Side-chain replacements in an antibody Fv designed against a Rickettsia felis TPR repeat protein

The surface covered by the binder lay toward the N-terminus of a TPR repeat family protein from Rickettsia felis. It comprised a loop, the helix that followed it and part of a neighbouring helix, and it mixed charged and hydrophobic side chains. Every structure and outcome described here was a computed prediction, and none was measured in a laboratory.

Target sequence: MIKYLRFLFAAFLSIIAPISKAEINSNTVSYIDYVDEANKLYKSGQYSLALEAVNKAIHLDSDNSLLYNLKGIILCRSDHANLGLEAFNKAIELNPNDLSFYSNKGMALAQLGKYDLALEVINKALELDPKNSDAQRVKRLLIQKLGN

Starting Fv: VH: DVQLQESGPSLVKPSQTLSLTCSVTGDSNPLGGWSWIRKFPGNRLEYMGYVDYRGKTYYNPSLKSRISITRDTSKNQYYLDLNSVTTEDTATYYCANRALSYWGQGTLVTVSA VL: DIVLTQSPATLSVTPGNSVSLSCRASQSVDDYLHWYQQKSHESPRLLIKFANKLESGIPSRFSGSGSGTDFTLSINSVETEDFGMYFCQQNKSNPLTFGGGTKLEIK

Binder residues carry the prefix H: or L: for the heavy or light chain, and unprefixed residues belong to the target. Numbering is sequential along each chain. Each variant was made from, and compared with, the best design available at the time, called the template.

For L:H34S, predicted binding stayed about level. In CDR-L1, L:His34 had rested against Asp33 and formed a hydrogen bond with it, whereas the shorter serine made no persistent contact. Asp33 instead gained a salt bridge from the framework residue L:Lys49, which no longer sat near the like charge of Lys40. This exchange may have offset the loss. The template was unchanged.

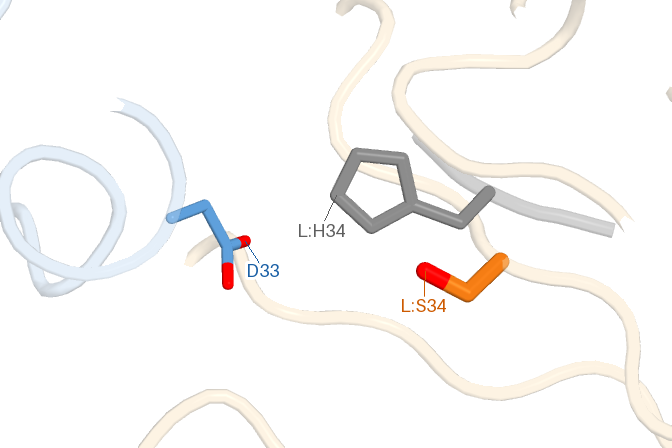
L:H34S beside Asp33, with the old side chain in gray, the new one in orange and the target in blue. The close-ups each come from a single predicted structure, whose polar contacts are dashed; the discussion ignores those that don't recur across predictions.

Variant L:S93H behaved in the prediction as a binder equivalent to the template. L:Ser93 in CDR-L3 had only grazed Asn27 and Val29, and the larger histidine packed against Asn27. The pose shifted, however, and L:His34 lost its packing against Asp33. One contact appeared to have been traded for another, and the replacement was not kept.

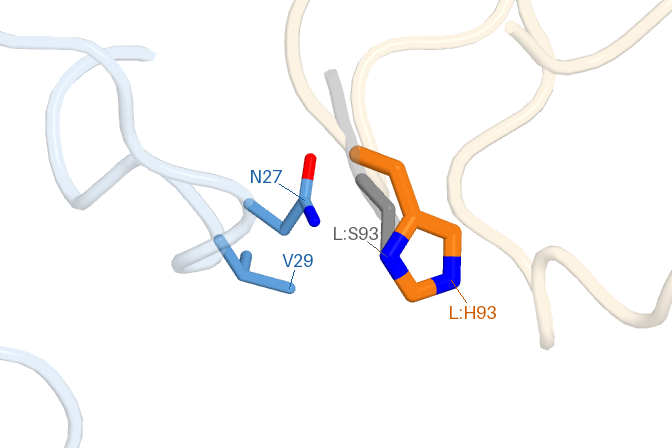
L:S93H with target residues Asn27 and Val29.

With H:Y50R, the Fv was expected to bind far less tightly. H:Tyr50 in CDR-H2 had made no stable contact with the target, yet the variant could not be placed reliably, so the contacts did not explain the result. The aromatic ring may have supported the surrounding loops in a way that a flexible, charged arginine could not.

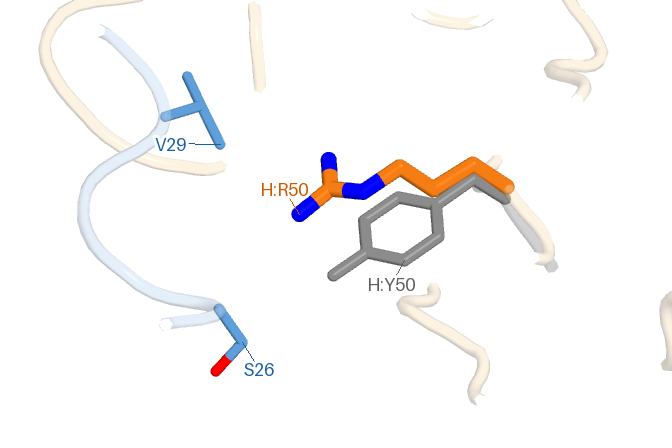
H:Y50R superimposed on the template pose, with Ser26 and Val29.

In this binder, H:A99W sharply reduced predicted binding. The methyl group of H:Ala99 in CDR-H3 had lain directly against Asp36 on the central helix of the site. With tryptophan, no dependable pose emerged. The simplest inference was that a space suited to alanine could not hold an indole ring.

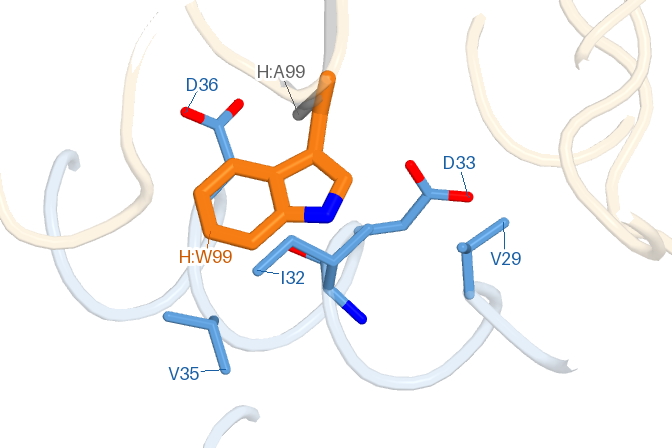
H:A99W superimposed on the template pose, among Val29, Ile32, Asp33, Val35 and Asp36.

The pair H:Y53E and H:S101M was predicted to give a much worse binder. H:Tyr53 in CDR-H2 had lacked a steady partner, whereas H:Ser101 in CDR-H3 had formed hydrogen bonds with both Asp36 and Lys40. The placement of the variant was uncertain. Methionine has no hydroxyl to reproduce those bonds, which offered a plausible cause, but its effect could not be separated from that of the glutamate.

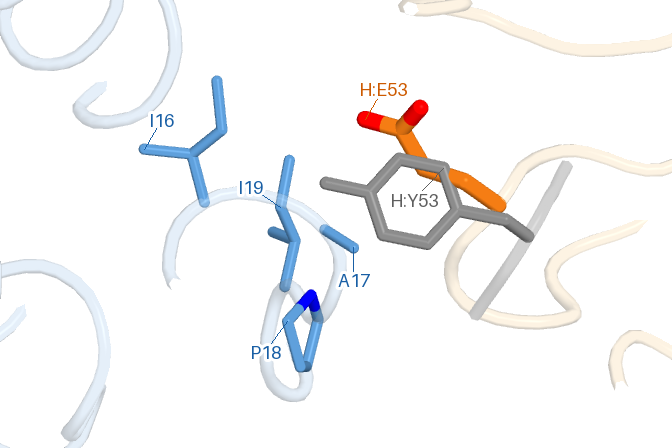
H:Y53E superimposed on the template pose, with target residues Ile16 to Ile19.

For H:D52V, predicted binding fell steeply. H:Asp52 in CDR-H2 had merely brushed Ile24, and the valine variant had no well-defined position on the target. So small a contact did not account for the loss. The aspartate may have helped to shape its own loop, as short polar side chains often do. The starting design remained the template.

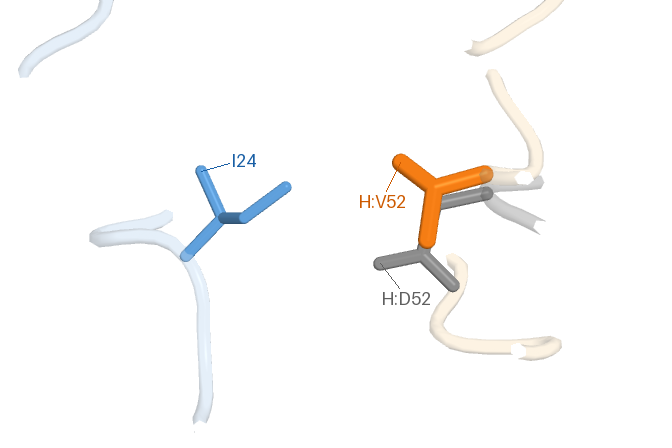
H:D52V superimposed on the template pose, beside Ile24.

The variant combining H:Y53N and L:N91R behaved as a greatly improved binder in the prediction. In CDR-L3, L:Asn91 had packed against Asp33, hydrogen-bonded to it and shared a backbone hydrogen bond with Ser30. Arginine retained the packing and formed a salt bridge with Asp33 in place of those bonds. H:Asn53 lightly touched Leu66, where the tyrosine had held no lasting contact. Elsewhere, L:His34 lost its hydrogen bond to Asp33, L:Lys49 no longer lay close to Lys40, and L:Glu55 came near the like charge of Asp36.

Pairing a positive side chain with a carboxylate in the middle of the interface seemed the likeliest source of the gain, although neither replacement was tested alone. Both were carried forward in the new template.

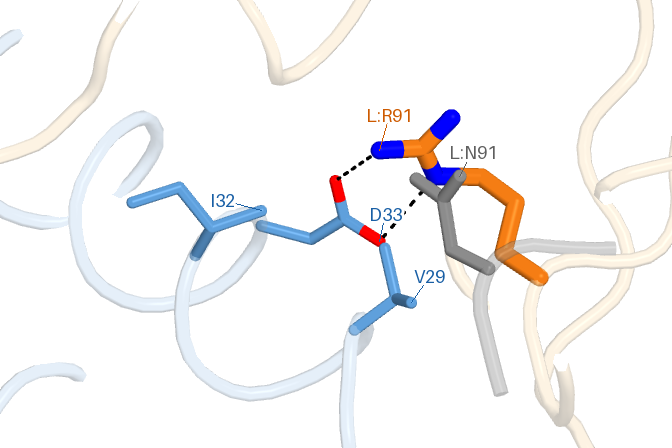
L:N91R with target residues Val29, Ile32 and Asp33.

With H:K56S, the Fv was expected to bind about as tightly as before. This CDR-H2 lysine had formed a salt bridge with Glu23 in the starting design, but in the current template it only skimmed Ile24. Serine made no regular contact, and apparently little had been left to lose. The lysine was retained.

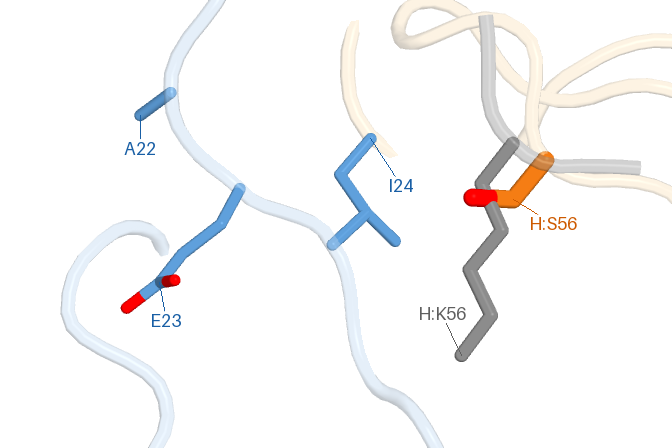
H:K56S near Ala22, Glu23 and Ile24.

Together, H:Y102F and L:H34D greatly reduced modelled binding. H:Tyr102 in CDR-H3 had packed against Lys40, and L:His34 against Asp33, but the variant yielded no trustworthy pose. Phenylalanine removed only a hydroxyl, while aspartate introduced a negative charge near Asp33 and its salt bridge. Since serine had earlier been tolerated in place of L:His34, repulsion seemed more likely than a need for histidine. A role for the tyrosine hydroxyl could not be excluded.

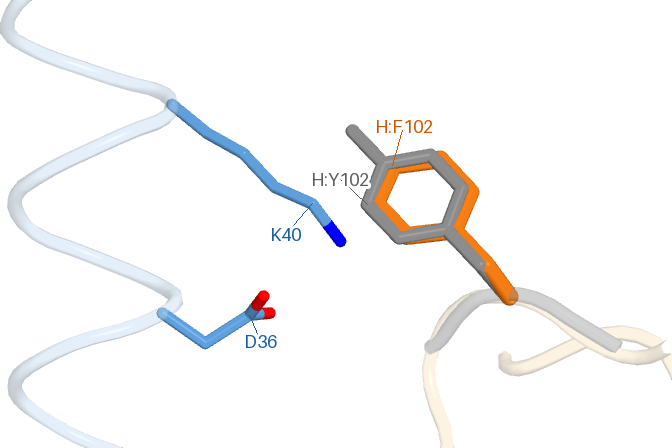
H:Y102F superimposed on the template pose, with Asp36 and Lys40.

The pair H:Y50R and H:R98L was predicted to make a worse binder. H:Arg50 just reached Val29, and leucine preserved the packing of H:Arg98 in CDR-H3 against Ile32. The pose moved, bringing H:Pro30 onto Asn39 and H:Leu31 onto Ile32, while the hydrogen bond from H:Asn29 to Asn39 and the packing of L:His34 against Asp33 disappeared. H:Y50R had already been unfavourable alone in the earlier template, so the effect of the leucine remained unresolved.

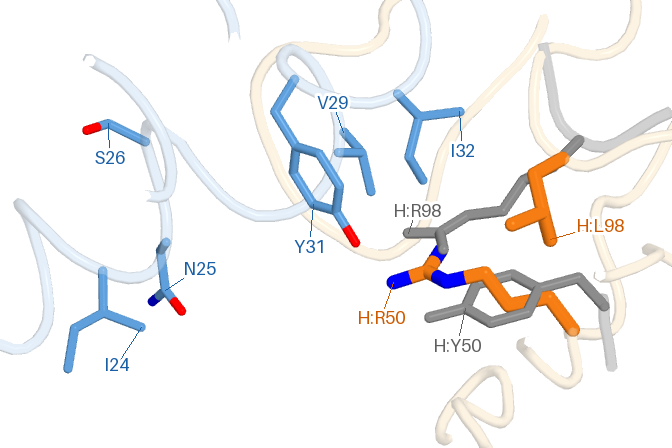
H:R98L and H:Y50R with Ile24, Asn25, Ser26, Val29, Tyr31 and Ile32.

For L:Y32L with L:N94D, predicted binding went down. Leucine still lay against Ser30, as L:Tyr32 in CDR-L1 had done, while aspartate lost the faint contacts of L:Asn94 in CDR-L3 with Ser26 and Val29. L:Glu55 also ceased to lie near Asp36, which should if anything have helped. These modest changes did not clearly explain the decline or assign it to either replacement.

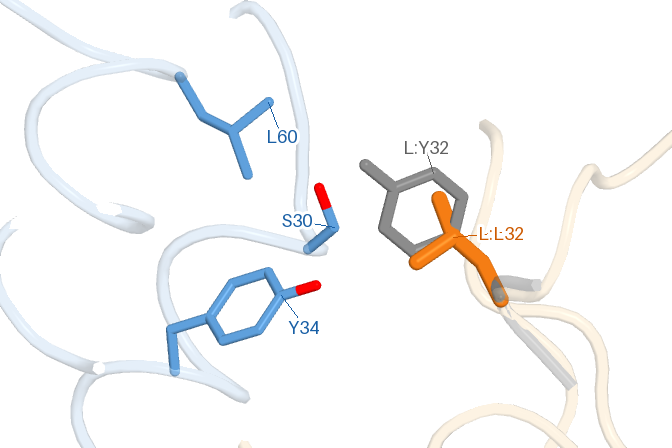
L:Y32L with target residues Ser30, Tyr34 and Leu60.

Variant H:S101N behaved as a severely compromised binder in the prediction. Asparagine kept the hydrogen bond to Asp36 but lost the one that serine had made to Lys40. H:Tyr102 no longer packed against Lys40, L:Lys49 again approached that like charge, and H:Asn29 lost its bond to Asn39. A new salt bridge between L:Lys53 and Glu37 evidently did not compensate. Polarity alone therefore seemed insufficient here. The position appeared to need a small hydroxyl able to engage both Asp36 and Lys40, consistent with the earlier methionine variant.

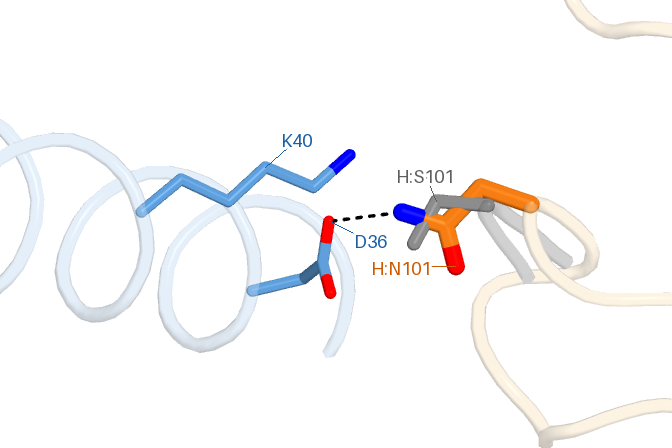
H:S101N beside Asp36 and Lys40.

With H:D52L, the Fv was expected to bind less tightly. Leucine lost the marginal contact of the aspartate with Ile24, and two CDR-H1 interactions also disappeared: the salt bridge from H:Asp27 to Lys43 and the hydrogen bond from H:Asn29 to Asn39. Both aliphatic residues tried at this position had thus been unfavourable, suggesting that the aspartate acted indirectly by organising the heavy-chain loops. The template still carried only H:Y53N and L:N91R.

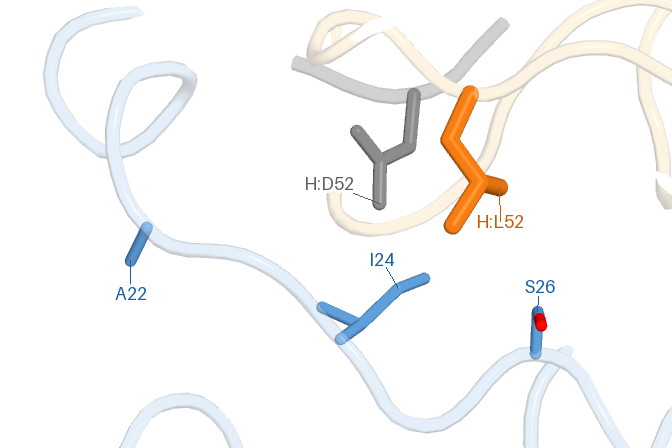
H:D52L near Ala22, Ile24 and Ser26.

In this binder, L:F50W strengthened predicted binding. L:Phe50 in CDR-L2 had rested on Asp33 and Tyr34. Tryptophan kept both contacts and extended to Glu37, one turn further along the helix. The larger ring probably covered more surface without disturbing its neighbours, and the variant became the template.

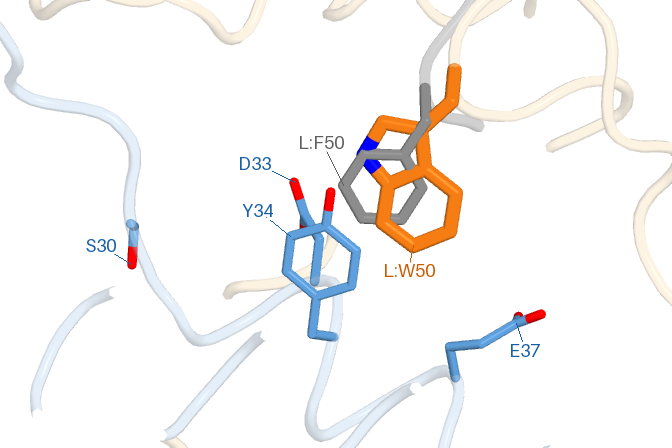
L:F50W with Ser30, Asp33, Tyr34 and Glu37.

The replacement H:G32N was predicted to give a better binder. Like the glycine before it, this CDR-H1 asparagine made only glancing contact with Ile32, and the new interactions arose elsewhere. H:Leu31 packed against Leu67, while H:Arg54 in CDR-H2 gained a hydrogen bond to Tyr31 and a salt bridge with Asp61. Replacing a flexible glycine may have settled the adjacent loops in a more suitable arrangement. The replacement was kept.

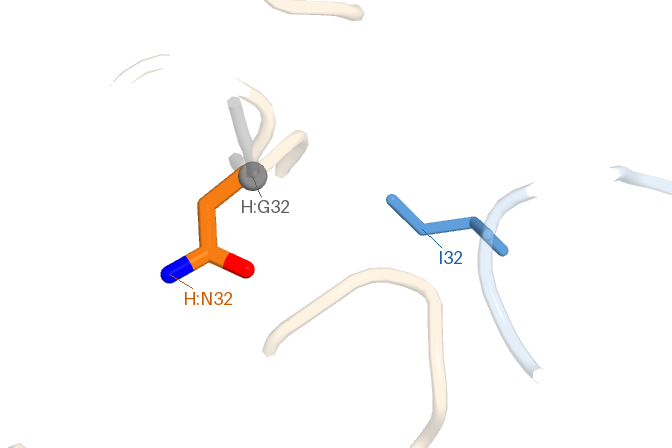
H:G32N beside target residue Ile32.

The best design overall therefore carried H:G32N, H:Y53N, L:F50W and L:N91R. It was predicted to bind far better than the starting Fv, and its interface was modelled with confidence.

Final Fv: VH: DVQLQESGPSLVKPSQTLSLTCSVTGDSNPLNGWSWIRKFPGNRLEYMGYVDNRGKTYYNPSLKSRISITRDTSKNQYYLDLNSVTTEDTATYYCANRALSYWGQGTLVTVSA VL: DIVLTQSPATLSVTPGNSVSLSCRASQSVDDYLHWYQQKSHESPRLLIKWANKLESGIPSRFSGSGSGTDFTLSINSVETEDFGMYFCQQRKSNPLTFGGGTKLEIK

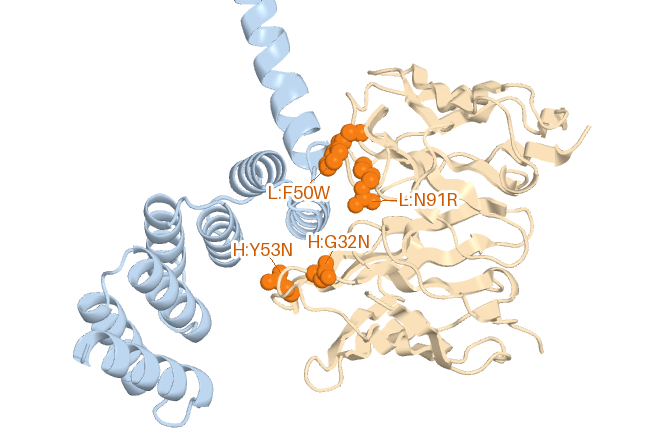
The whole final complex, with the target in pale blue, the binder in pale orange and the side chains that differ from the start as orange spheres.

Taken together, the predictions favoured a binder that complemented the charged helical face running from Asp33 to Lys40. In the light chain, this meant positive side chains opposite the acids, with L:Arg91 on Asp33 and L:Lys49 and L:Lys53 on Glu37, while L:Glu55 paired with Lys40. A broad aromatic ring, L:Trp50, suited the stretch across Asp33, Tyr34 and Glu37. In CDR-H3, the preference was for small residues close to the helix, H:Ala99 against Asp36 and H:Ser101 bridging Asp36 and Lys40, flanked by H:Arg98 on Ile32 and H:Tyr102 on Lys40.

At the margins, the favoured design placed hydrophobic H:Pro30 and H:Leu31 on the patch formed by Val35, Leu66 and Leu67, paired H:Arg54 with Asp61, and used H:Asn32 in place of glycine. CDR-L3 held the loop from Ser26 to Val29, largely through hydrogen bonds involving the backbone. The predictions argued against larger residues at H:Ala99 or H:Ser101, aliphatic residues at H:Asp52, arginine at H:Tyr50 and, less certainly, an acid facing Asp33. A residue that scarcely touched the target was not necessarily free to change.